Side-chain changes in a nanobody designed against a Pacificibacter Hpt domain

The target is an Hpt domain-containing protein from Pacificibacter, possibly represented here by a single domain, and the binder is a 122-residue nanobody.

Target sequence: MINKKHSQTAIEQKLAQTLERTKQRFIVDLNHKIAEIETIQILIQNETERQNALARLAFITHRFSGIAATLGLQSIGDCAAEIEQQIASFIQTPTQLSILSGRIEKLLDLMEDAIVKAL

Starting nanobody: QVQLVESGGGSVQPGESLRLSCQASGRLSSFSSMAWYRQAPGKQRELVARIRNSGSLSYGDSAWGRFTISRDNTRNTVYLQMTSLNVEDTAVYYCNGRLAVDDDDDDGNLYWGRGTQVTVSS

The site is largely helical and spans target residues I27 to E38 and E105 to L119, mixing acidic, polar and hydrophobic side chains. Numbering is sequential along each chain and follows no antibody scheme. All structures and binding changes described here are computed predictions, not experimental observations.

In the starting design, which serves as the first lead, the binder's CDR1 residues S32 and S33 hydrogen-bond to target E38 and E112. R50 and R52 of CDR2 face acidic residues, and R98 of CDR3 reaches target N31. Framework residues Y37 and W112 rest on target V116.

The first mutant, R50->N, scores far below the starting design. The binder's R50 forms salt bridges with target D109 and E112 and lies against E112, whereas the mutant has no reliable pose. Asparagine is short and neutral, so it probably cannot satisfy these carboxylates.

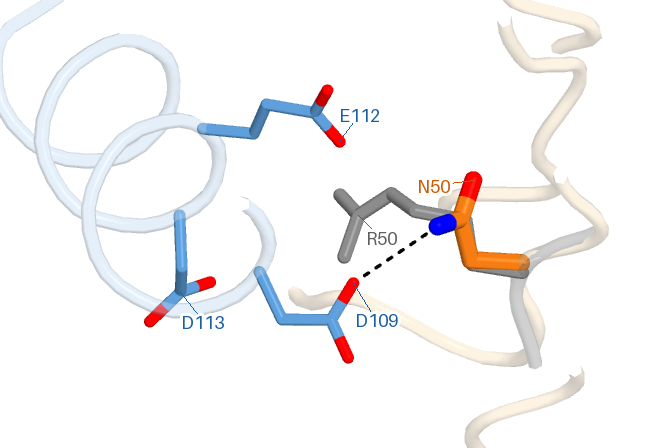
R50->N near target D109, E112 and D113, with the old side chain gray, the new one orange and target residues blue, as in all the close-ups. In every panel, a dashed line is a polar contact in that particular model; the discussion ignores those that don't recur across predictions.

D103->H, in CDR3, scores above the starting design and becomes the current lead. Neither side chain touches the target consistently, so contacts do not explain the gain. Removing a negative charge from an aspartate-rich loop may ease repulsion from the acidic site.

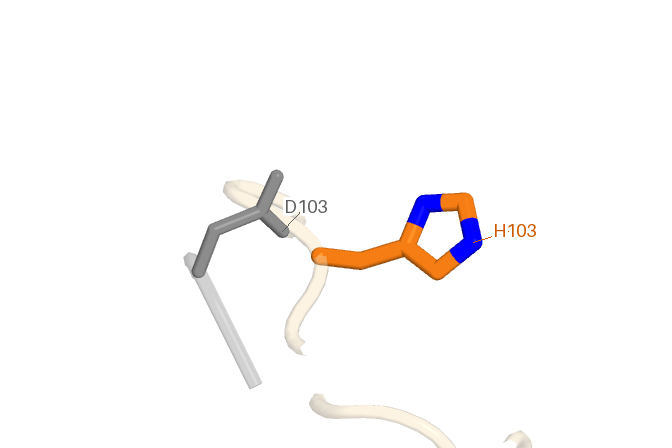
D103->H, with no target residue close enough to be drawn.

With R50->H, the design falls far below the current lead. The salt bridges to target D109 and E112 give way to an uncertain pose. Histidine is shorter than arginine and mostly uncharged at neutral pH, which likely makes it a poor partner for them.

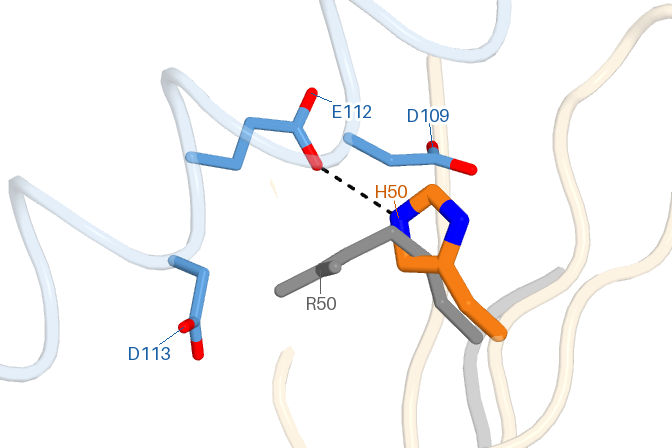
R50->H beside target D109, E112 and D113.

The CDR2 change S58->A scores above the current lead and is carried forward with H103. Serine only grazes target D109, while alanine settles against it. The hydroxyl makes no steady hydrogen bond to the target, so a small nonpolar side chain may fit here at less cost in lost hydration.

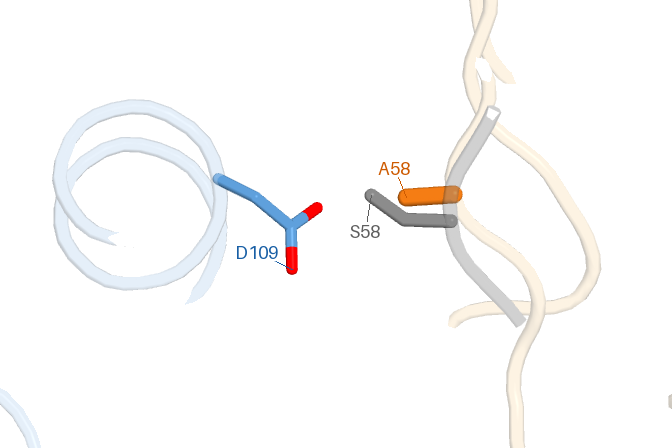
S58->A next to target D109.

S56->A, also in CDR2, scores level with the current lead and is not kept. Both residues lie against target E105, suggesting that the hydroxyl adds little. Elsewhere, binder D102 loses contact with target A35 without evident cost.

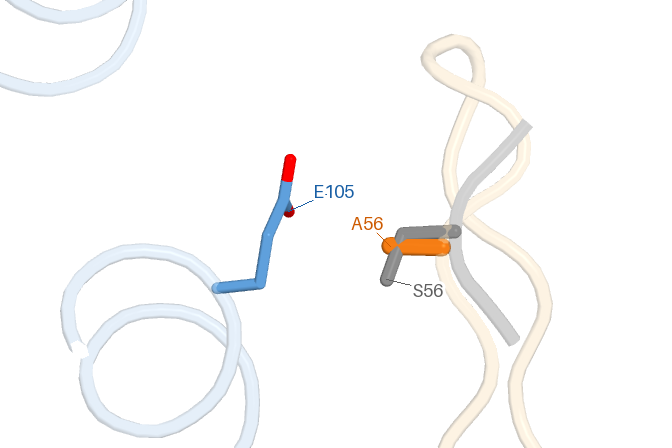
S56->A next to target E105.

The R50->Y mutant lands far below the current lead. No dependable pose replaces the one in which arginine pairs with target D109 and E112. Tyrosine is large and can donate a hydrogen bond, but these properties apparently do not make up for the missing charge.

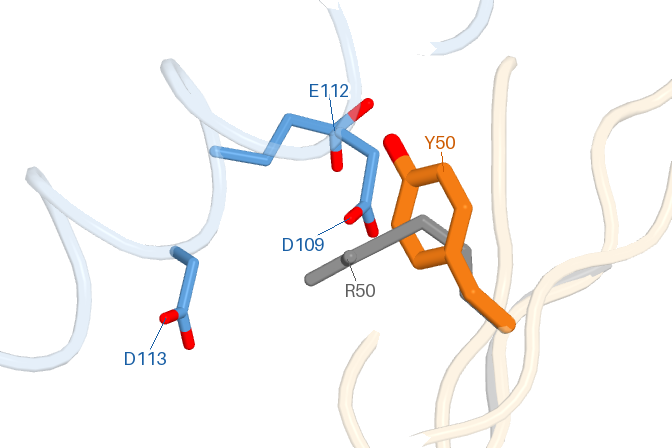
R50->Y laid onto the earlier design's pose, with target D109, E112 and D113.

For D102->G in CDR3, the score is essentially unchanged, and the current lead stays. The aspartate hydrogen-bonds to target H32 and touches H32 and A35. Glycine makes no lasting contact, and binder R98 also loses a hydrogen bond to target N31. These contacts may be worth little, or removing a negative charge may offset their loss.

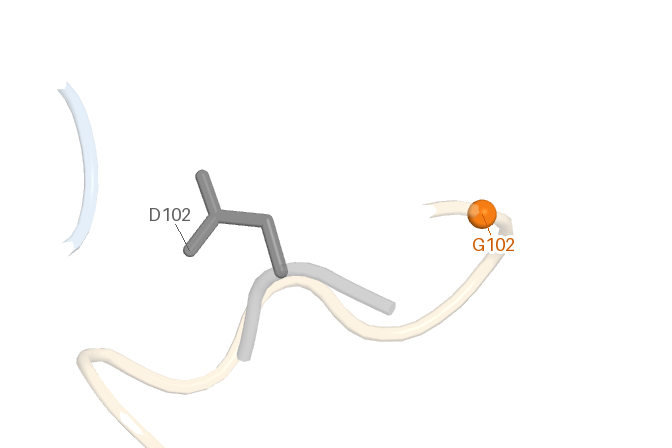
D102->G with the old binder laid onto the new pose and no target residue near enough to draw.

R52->L, in CDR2, scores far below the current lead. The arginine forms salt bridges with target E38, E105 and E112 while resting on L108, and the mutant cannot be placed with confidence. Leucine might suit L108, but it offers nothing to the surrounding glutamates.

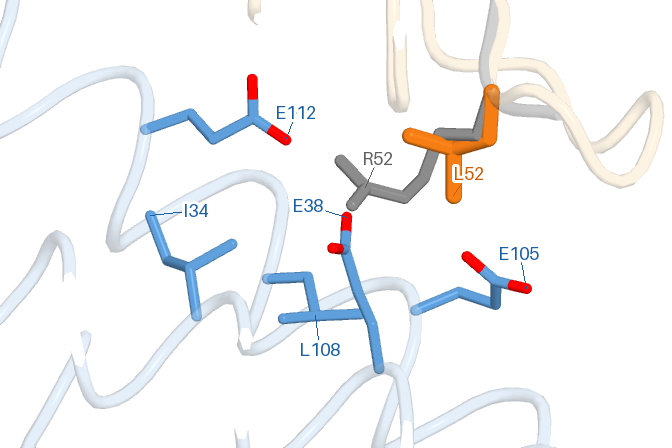
R52->L laid onto the earlier design's pose, with target I34, E38, E105, L108 and E112.

The CDR3 mutant D106->L comes out above the current lead and replaces it, retaining H103 and A58. Aspartate only brushes target N31, whereas leucine nestles against I27, V28, N31, I115 and L119. Covering this mostly hydrophobic patch is a plausible source of the gain. The rest of the loop adjusts too: the backbone of binder H103 hydrogen-bonds to target N31 and binder D107 meets target L119, although binder D102 leaves A35.

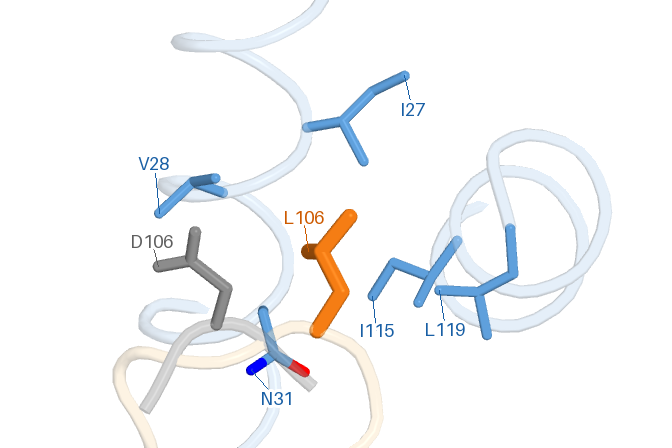
D106->L among target I27, V28, N31, I115 and L119.

N109->H, further along CDR3, scores below the current lead. Asparagine hardly reaches target N31, while histidine lies against it and forms a hydrogen bond. However, binder H103 loses its backbone bond to N31, and binder L106 loses contact with V28 and N31. The ring appears to compete for N31, displacing more useful interactions than it adds.

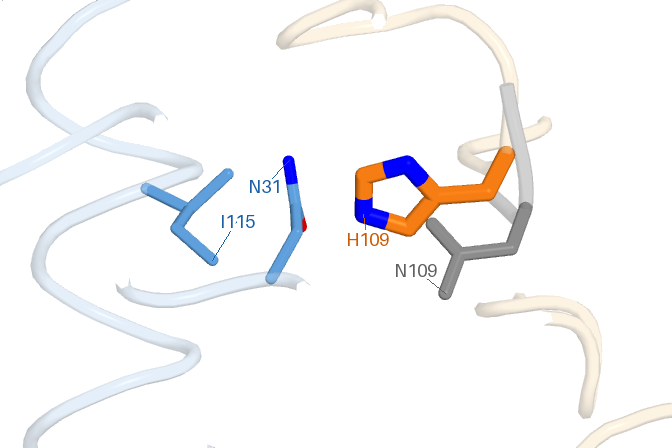
N109->H near target N31 and I115.

R52->K puts the design far below the current lead. Lysine keeps the salt bridge to target E105 and hydrogen-bonds to its backbone, but lacks arginine's contacts with E38, E112 and L108. A hydrogen bond to E105 also passes from binder S54 to S56. Together with the leucine result, this suggests that the position needs both a positive charge and the broad guanidinium group that can span separate carboxylates.

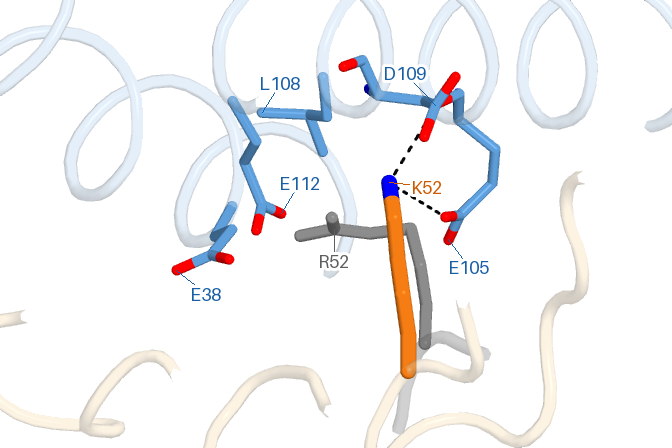
R52->K among target E38, E105, L108, D109 and E112.

The R98->L change in CDR3 scores far below the current lead. Arginine hydrogen-bonds to the side chain and backbone of target N31 and lies along I34 and E112, while leucine only rests on E112 and I115. Binder H103 loses its bond to N31, binder D107 leaves L119, and the E105 bond again shifts from S54 to S56. New contacts from binder L110 to target V116 and L119 do not compensate. R98 probably helps hold CDR3 against the target, and its charge may also suit the acidic surroundings.

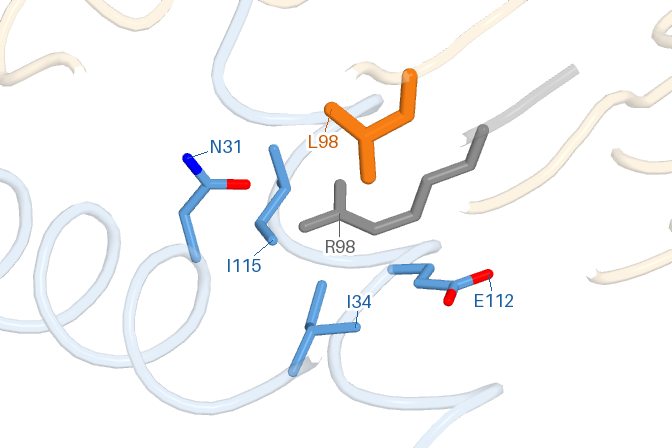
R98->L with target N31, I34, E112 and I115.

L106->N scores below the current lead. Of the patch that leucine covers, asparagine touches only target V28. Binder H103, D104 and D107 also lose their respective contacts with target N31, H32 and L119. Since asparagine is neutral and similar in size, leucine's advantage over the original aspartate likely involves hydrophobic packing and not just charge removal.

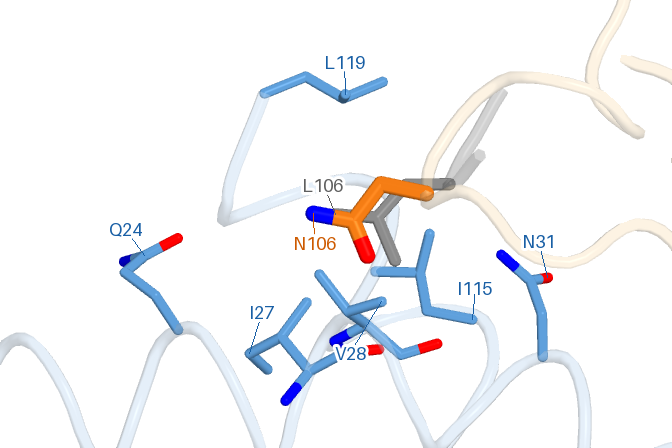
L106->N with target Q24, I27, V28, N31, I115 and L119.

R50->K scores on a par with the current lead and is not adopted. Lysine preserves the salt bridges to target D109 and E112, lying against D109 instead of E112. Around it, binder R52 trades E105 for D109, R98 gains a salt bridge to E112, and D102 regains A35, while D104 loses its bond to H32 and L106 leaves N31. Set against asparagine, histidine and tyrosine, this result implies that position 50 chiefly needs a long, positively charged side chain.

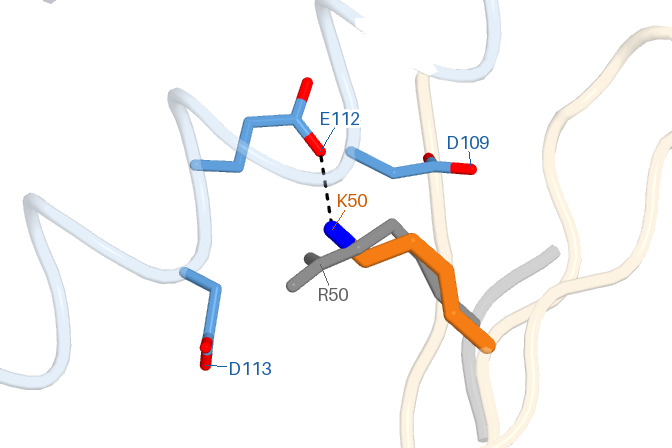
R50->K beside target D109, E112 and D113.

The CDR1 mutant S33->T falls below the current lead. Threonine keeps serine's hydrogen bond to target E112 and adds packing against it, but framework Y37 loses its hydrogen bond to target D113. The extra methyl group may shift the binder enough to break that bond.

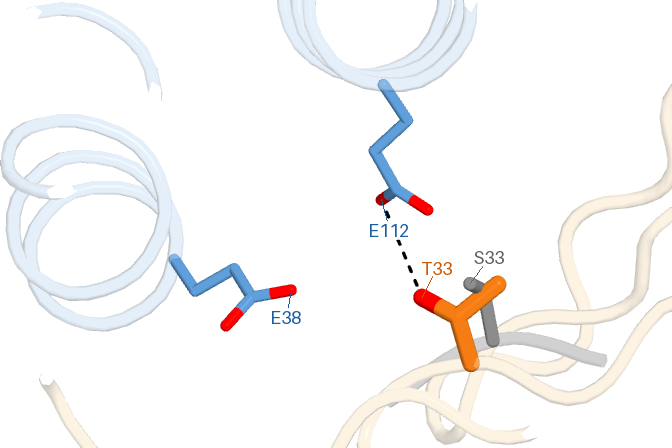
S33->T near target E38 and E112.

The best design overall carries S58->A + D103->H + D106->L. It scores far above the starting nanobody, and its interface is predicted with confidence.

Final nanobody: QVQLVESGGGSVQPGESLRLSCQASGRLSSFSSMAWYRQAPGKQRELVARIRNSGSLAYGDSAWGRFTISRDNTRNTVYLQMTSLNVEDTAVYYCNGRLAVDHDDLDGNLYWGRGTQVTVSS

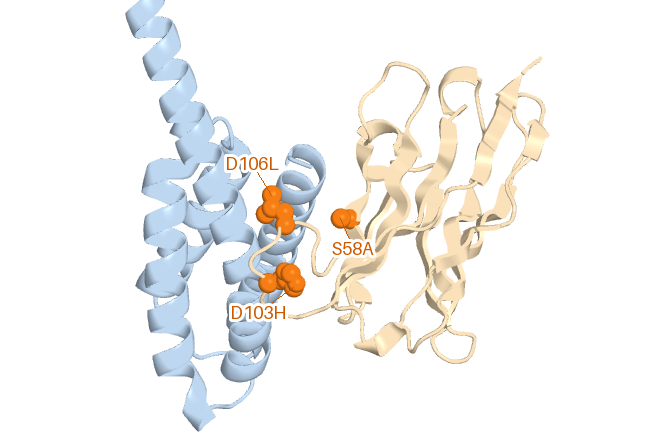
The final complex, with the target pale blue, the binder pale orange and the side chains that differ from the start as orange spheres.

For this target, the predictions favor a binder that brings positive charge to the acidic cluster and a nonpolar side chain to the neighboring hydrophobic patch. Binder position 50 works with arginine or lysine opposite target D109 and E112. Position 52 favors arginine spanning E38, E105 and E112, and position 98 favors arginine at N31. Leucine at 106 covers target I27, V28, I115 and L119. Alanine at 58, histidine at 103 and serine at 33 are preferred to the alternatives tried, while 56 tolerates alanine and 102 glycine. Framework Y37 and W112 also contact the target but remain untested.

Predicted binding suffers most from neutral replacements at binder positions 50, 52 and 98, and from lysine at 52. The predictions also argue against aspartate or asparagine at 106, and against added bulk at 33 or 109, where a new local contact comes with the loss of others nearby.